Scientist: The target is a restriction endonuclease from Aureimonas phyllosphaerae, possibly just one domain of it: MPSDLNLNLDRVTAALRSRRMPVDTEARLQAEIGAVLADMGIPVTAEYRLDQRNRIDFFADGIGIEAKIGGGRLSVWRQLERYAAFPSITALVLVGTVAVPSSISTCGGKPFRHVSVGAGWL

The starting design is an 88-residue minibinder: SIEQVIAMIENLRLTLSDFVDKLRAFKAGKSDMTPDEARRYFNRQFRLSRVAANHLARKLEAMGPSPGQRAVLEAARGKLDELGRLIQ

The predicted pose of the binder on its target:
């Protein structure tokens, strides 16, 4: 059994998709993501240390959540692949304005979900 | 596994130490945050961290931790308490 936890990737993803998110800065986006997670009452660590040089915006029992406003698609994807290589990461969620094809459901061999915000599209 | 829970608790302690450092920097005028931004940011981190600490504490105790393993939890709780005091 890959999880002995109360947390469900689909529940987190649905909660994030249900909230209107600010898109003007990453800091404001991170704040709203944090508010959603806090309202759910699930065990979440913000600014989780993957190692001395790598932090992910939120970590909930193996699920890494990253907020991105802007940035190149390839650069963002390489960052997520780097995170997926950490054993503590069992799934990843990207929340933001960076376009990801809807057909993509894994990153570095681990489950991946995209929560598109703002124009919500590409 | 109990080793995974201990690793998560230690990660929480280190993350809390970073939050304490950030809050001390804010109080020393070495931060770009406005007072409202800081208040919202640190209260949110405190709320999330308290939920995480309580969850990890329950998991650890259910696994029959050694005294040394309990000390890891108490160190994380100490940092959480420090953050809470500084937010006041």
């Amino acid at each position: 059994m890959p999880s002995d936890l109360n947390l469900n990737l689909d529940r987190v993803t649905a909660a994030l998709r249900s909230r209107r998110m600010p898109v003007d800065t990453e800091a404001r986006l991170q704040a709203e993501i944090g508010a959603v997670l806090a309202d759910m009452g699930i065990p979440v660590t913000a600014e989780y240390r993957l190692d001395q040089r790598n932090r992910i915006d939120f970590f909930a029992d193996g699920i890494g959540i990253e907020a991105k406003i802007g940035g190149g698609r390839l650069s963002v994807w390489r960052q997520l692949e780097r995170y997926a290589a950490f054993p503590s990461i069992t799934a990843l969620v990207l929340v933001g304005t960076v376009a990801v094809p809807s057909s993509i459901s894994t990153c570095g061999g681990k489950p991946f979900r995209h929560v598109s915000v703002g124009a919500g599209w590409l | 596994s109990i080793e995974q829970v201990i690793a998560m608790i230690e990660n929480l302690r280190l993350t809390l130490s970073d939050f304490v450092d950030k809050l001390r920097a804010f109080k020393a005028g070495k931060s770009d945050m406005t007072p409202d931004e800081a208040r919202r940011y640190f209260n949110r981190q405190f709320r999330l961290s308290r939920v995480a600490a309580n969850h990890l504490a329950r998991k650890l105790e259910a696994m029959g931790p050694s005294p040394g393993q309990r000390a890891v939890l108490e160190a994380a709780r100490g940092k959480l308490d420090e953050l809470g005091r500084l937010i006041q």

How does it sit on the target?

Colleague: All structures and effects here come from computational prediction, not measurement. Two binder helices lie against the target, mainly along Pro43 to Arg49. On helix 1, Asn11 hydrogen-bonds to the backbone of target Arg49, Asp18 forms salt bridges with target Arg49 and Arg55, and Lys22 pairs with target Glu47. On helix 2, Tyr41 hydrogen-bonds to that same glutamate, while Leu48 rests on a hydrophobic patch. This design is our first reference, the one to beat.

Scientist: What does Tyr41Ile do in helix 2?

Colleague: It is predicted to destabilize the complex. Isoleucine has no hydroxyl to replace tyrosine's hydrogen bond with target Glu47, which may explain the loss. This design cannot be placed reliably, so its contacts are unknown.

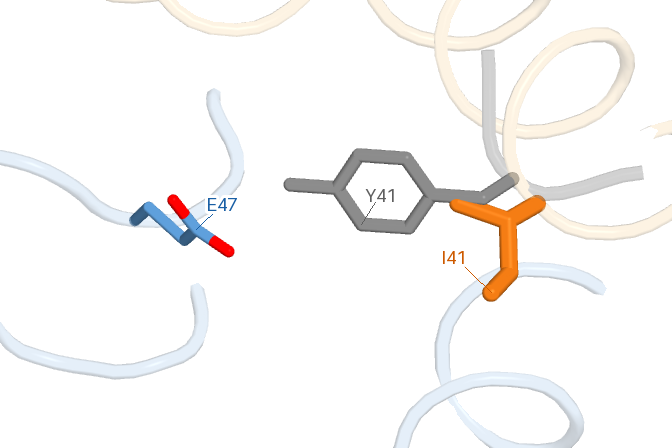
Tyr41Ile near target Glu47, with the old side chain gray, the new one orange and target residues blue. Here and below, any dashes link polar atoms that lie close in one sampled model; the text counts only contacts that most of the models share.

Scientist: And Leu48Met, on the same helix?

Colleague: Computed binding is about unchanged, so leucine stays. Both hydrophobic side chains lie against target Ala38, Val44 and Phe58. Binder Leu14 loses contact with target Arg49, and binder Phe19 with target Glu47, at no evident cost.

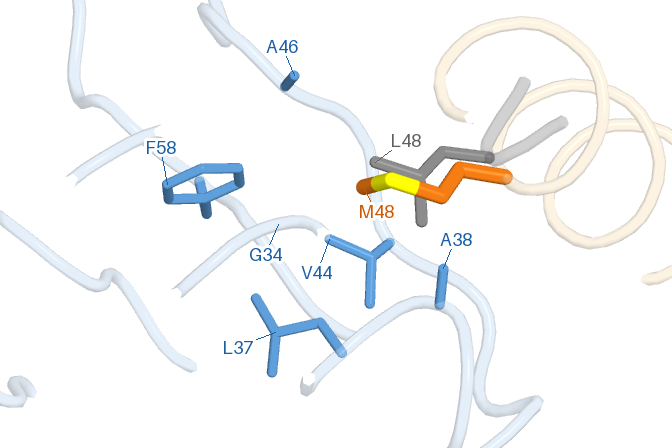
Leu48Met among target residues including Ala38, Val44 and Phe58.

Scientist: What about Asp18Glu in helix 1?

Colleague: It is expected neither to help nor to hurt, and is not kept. The longer acid retains the salt bridges to target Arg49 and Arg55 but approaches the like charge of target Glu47. Binder Thr15 and Phe19 also lose their packing.

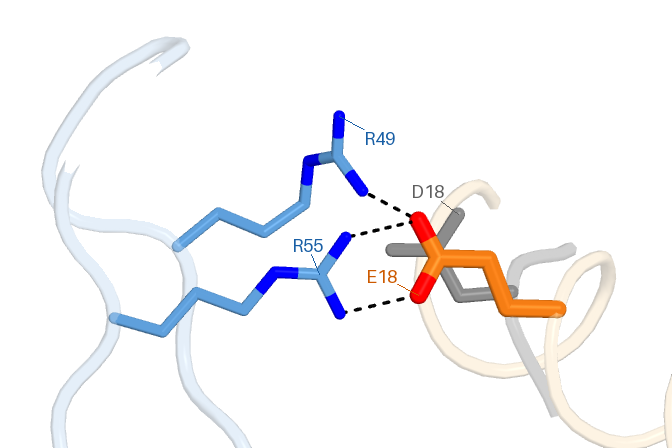
Asp18Glu beside target Arg49 and Arg55.

Scientist: How does Tyr41Arg fare?

Colleague: The modelled interaction gets much stronger, and this becomes the reference. A salt bridge to target Glu47 replaces the hydrogen bond, and the binder shifts. Its Ala7 now meets target Pro87, while its Met8 touches target Phe59 and makes a backbone hydrogen bond with target Tyr48. Binder Asn11 loses its hydrogen bond to target Arg49, and Thr15 and Phe19 leave target Thr45 and Ala46, respectively. The gain may owe as much to the new pose as to the charge pair.

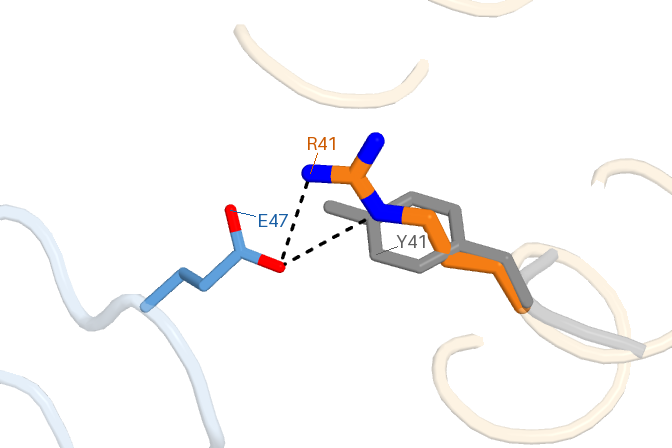
Tyr41Arg near target Glu47, with the old binder laid onto the new pose.

Scientist: With Arg41 in place, what does Val51Glu do?

Colleague: Predicted stability stays level, and the reference stands. This helix 2 valine leans on target Pro43, whereas glutamate finds no lasting partner. That small hydrophobic contact seems dispensable here.

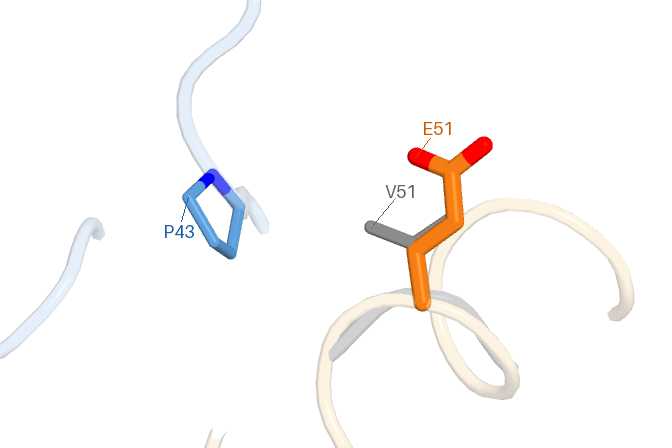
Val51Glu beside target Pro43.

Scientist: And Gln4Tyr, near the start of helix 1?

Colleague: Computed binding goes down sharply, so glutamine stays. Its hydrogen bond to the backbone of target Pro87 gives way to one with the backbone of Ser88, which the tyrosine also lies against. Binder Thr15 regains target Thr45, but Ala7 loses target Pro87 and His55 loses its packing against target Asp61. The bulky ring may disturb how both helices settle.

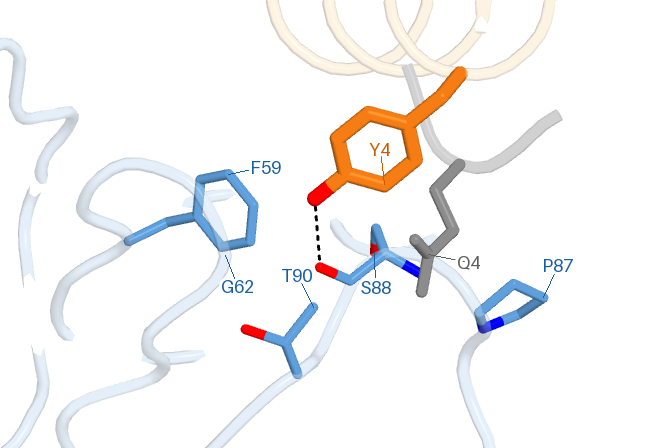
Gln4Tyr with target residues including Pro87, Ser88 and Thr90.

Scientist: What happens with Leu48Asn?

Colleague: It is predicted to stabilize the complex and is carried forward. In the shifted pose, leucine touches only Val44 of its original target patch, and asparagine does the same. A polar residue may suit a position that is now less enclosed, though the contacts themselves don't explain the gain.

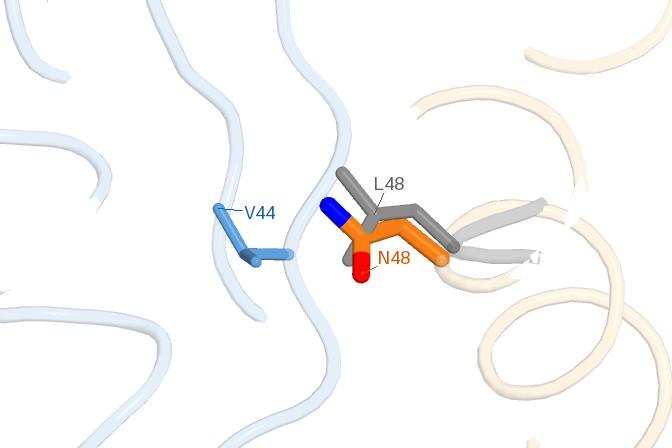
Leu48Asn beside target Val44.

Scientist: What about Leu14Tyr in helix 1?

Colleague: The modelled interaction gets much weaker, and leucine is retained. Either side chain lies against target Arg49 and Asp51, but with tyrosine the neighbouring binder Thr15 loses contact with target Tyr48. Perhaps the larger ring keeps the helix from seating closely on this strand.

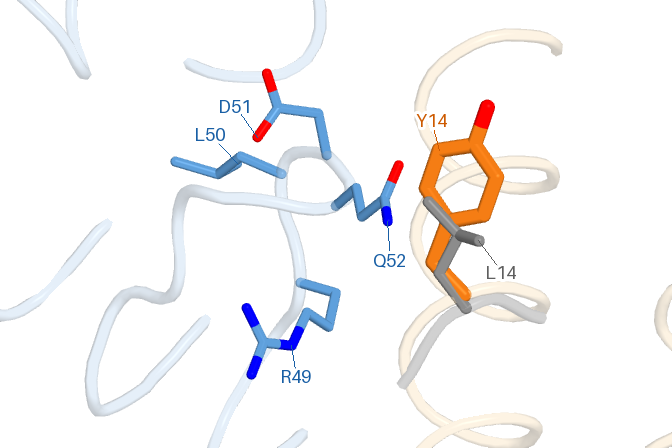
Leu14Tyr against target Arg49, Leu50, Asp51 and Gln52.

Scientist: How do Phe19Leu and Lys59Leu do together?

Colleague: They are expected to hurt a great deal, and neither is kept. In the reference, Phe19 on helix 1 rests against target Glu47, and Lys59 on helix 2 forms a salt bridge with target Asp61. The leucines remove an aromatic face and a positive charge, but no dependable bound arrangement emerges, and this design cannot separate their effects.

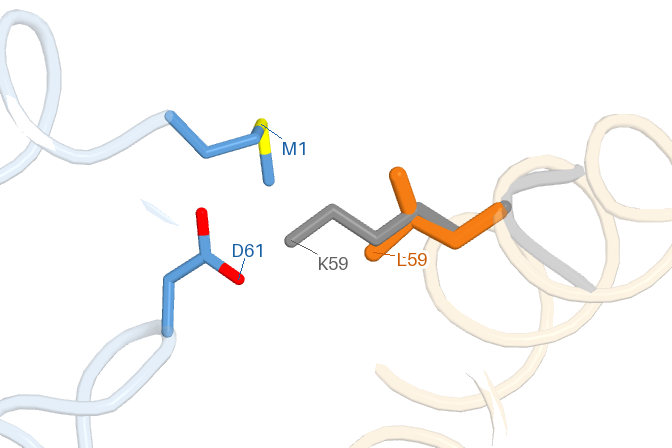
Lys59Leu near target Met1 and Asp61, with the variant laid onto the earlier design's pose.

Scientist: And Leu12Arg, on helix 1?

Colleague: Computed binding holds steady, so the reference is unchanged. Leucine only grazes target Thr45 and Tyr48, while arginine lies against Thr45 and hydrogen-bonds to it. Binder Asn48 gains contacts with target Pro43 and the Val44 backbone, but binder His55 loses Pro43 and its hydrogen bond to target Asp61. The gains and losses may cancel.

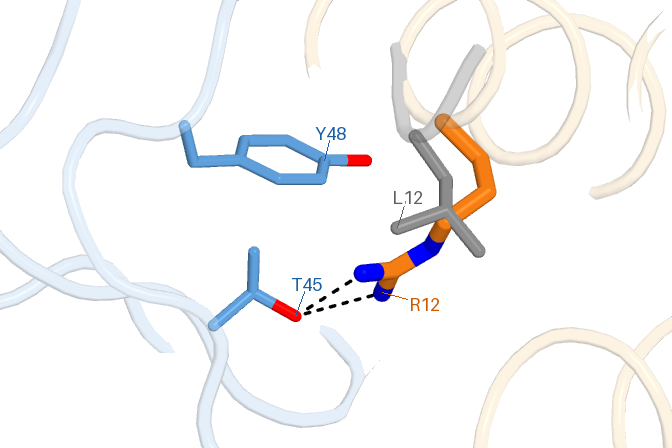
Leu12Arg near target Thr45 and Tyr48.

Scientist: What comes of Asn11Gly with Asn48Asp?

Colleague: Computed binding goes up, and both join the reference. Binder Asn11 touches target Tyr48, Arg49 and Leu50 and hydrogen-bonds to Ser88, whereas glycine just brushes the first two. At binder position 48, contact with target Val44 also becomes faint. Thinner contacts don't explain an improvement. Removing a side chain might let helix 1 settle more comfortably, but neither substitution can be credited alone.

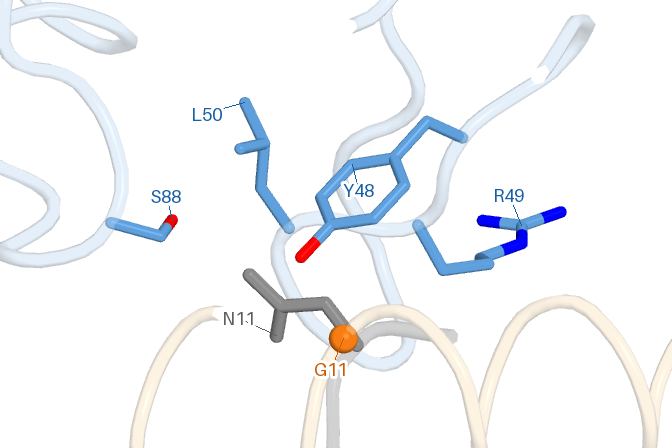
Asn11Gly with target Tyr48, Arg49, Leu50 and Ser88.

Scientist: On that background, what about Leu14Tyr with Ser49His?

Colleague: The pair is predicted to destabilize the complex and is dropped. Tyrosine keeps target Arg49 and Asp51 and adds Gln52, while binder position 49, on helix 2, hardly reaches target Thr45 either way. Binder Phe19 and Arg41 both lose target Glu47, and Gln45 loses its hydrogen bond to the backbone of target Ala46. Tyrosine is the likelier cause, given its earlier result alone.

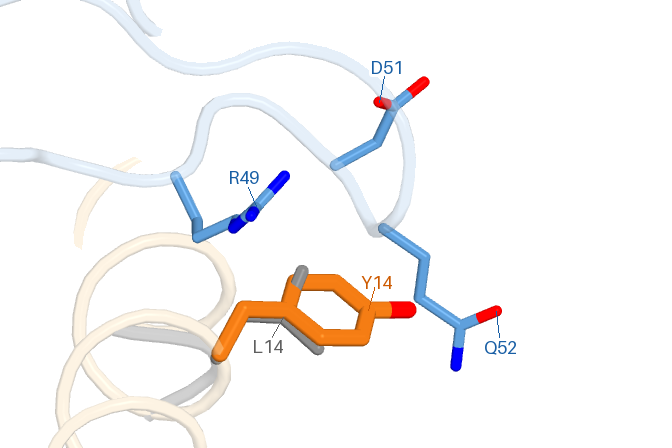
Leu14Tyr beside target Arg49, Asp51 and Gln52.

Scientist: How about Phe19Trp with Arg41His?

Colleague: The modelled interaction is about as strong as before, and the reference stays. Both original residues engage target Glu47. Tryptophan only skims it and target Ala46, histidine holds no steady contact, and binder Gln45 loses its hydrogen bond. The contacts don't account for this tolerance, which suggests the Arg41 salt bridge is not essential in this setting.

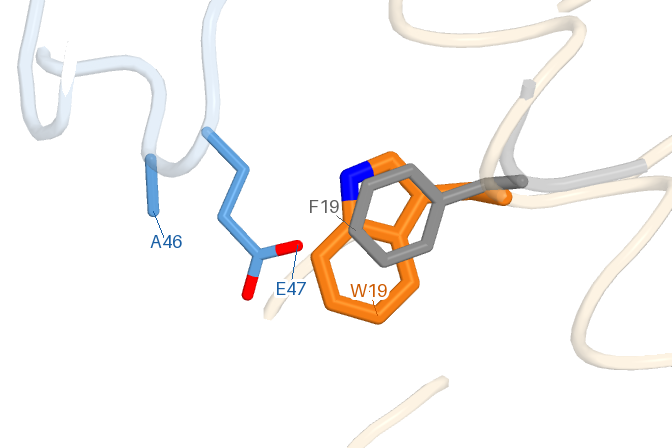
Phe19Trp near target Ala46 and Glu47.

Scientist: And Arg41Lys alone?

Colleague: It makes no real difference to predicted stability, so arginine remains. Lysine is also long and positively charged, and it keeps the salt bridge to target Glu47.

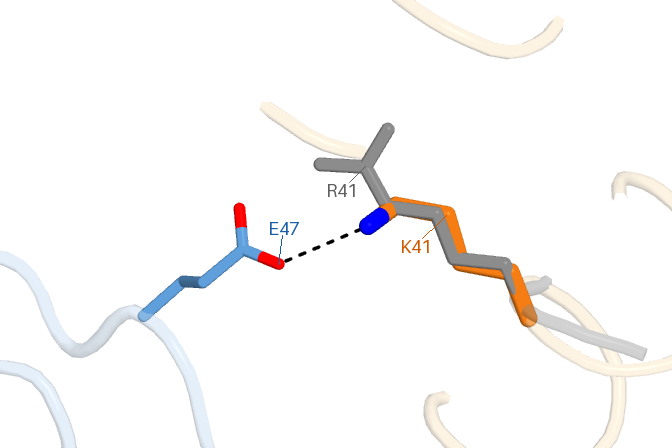
Arg41Lys beside target Glu47.

Scientist: What do Leu14Ile and Lys59Ala do together?

Colleague: Their expected effect is neutral, and neither is adopted. Isoleucine keeps leucine's contacts with target Arg49 and Asp51 and adds Gln52. Alanine gives up the salt bridge to target Asp61, so either that bridge matters little or isoleucine compensates.

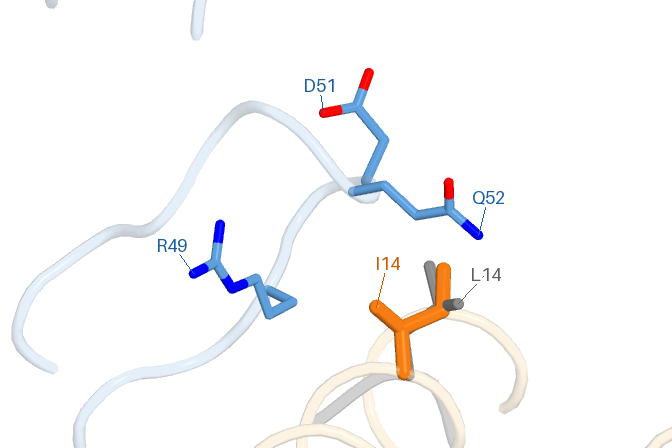
Leu14Ile against target Arg49, Asp51 and Gln52.

Scientist: What does Leu14Ile do by itself?

Colleague: Computed binding again stays about the same, and leucine is kept. Isoleucine adds the same Gln52 contact, while binder Lys22 comes near the like charge of target Arg49. With no sign of a compensating gain, the Lys59 salt bridge looks dispensable.

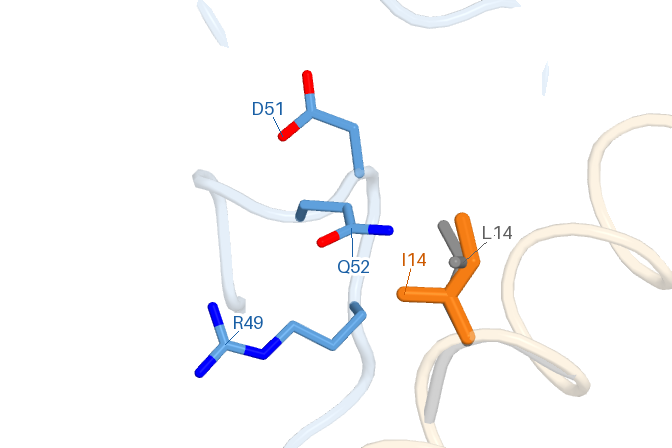
Leu14Ile with target Arg49, Asp51 and Gln52.

Scientist: Which design is best overall?

Colleague: The one carrying Asn11Gly, Tyr41Arg and Leu48Asp relative to the start: SIEQVIAMIEGLRLTLSDFVDKLRAFKAGKSDMTPDEARRRFNRQFRDSRVAANHLARKLEAMGPSPGQRAVLEAARGKLDELGRLIQ

Its modelled interaction is much stronger than the starting design's, and its interface is predicted with confidence.

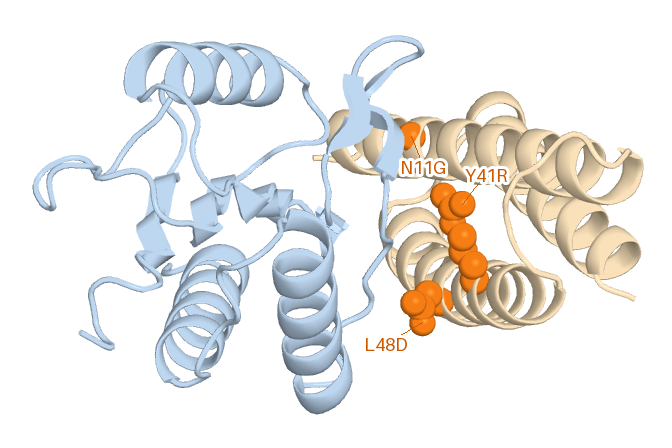
The whole final complex, with the target pale blue, the binder pale orange and side chains that differ from the start as orange spheres.

Scientist: So what does this target want from a binder?

Colleague: The predictions favor two helices that match the neighbouring charges of target Glu47 and Arg49. An acid at binder position 18 pairs with Arg49, while Lys22 and Phe19 meet Glu47. Arginine at binder position 41 brings the one large gain, and lysine serves equally well. Histidine is tolerated there alongside Trp19, but isoleucine is disfavored in the starting design.

Around those charges, binder Ala7 and Met8 cover the target's Pro87, Ser88 and Phe59, Thr15 lies on target Tyr48, and an aliphatic leucine or isoleucine at position 14 fits against target Arg49 and Asp51. On helix 2, Gln45 bonds to the backbone of target Ala46, and His55 spans target Pro43 and Asp61. The predictions also favor a small polar residue at binder position 48, either asparagine, or aspartate together with Gly11.

They argue against tyrosine at binder positions 4 and 14, and against leucines at 19 and 59 together. Extra contacts alone are a poor guide here, since a side chain that gains one often comes with losses elsewhere along the helices.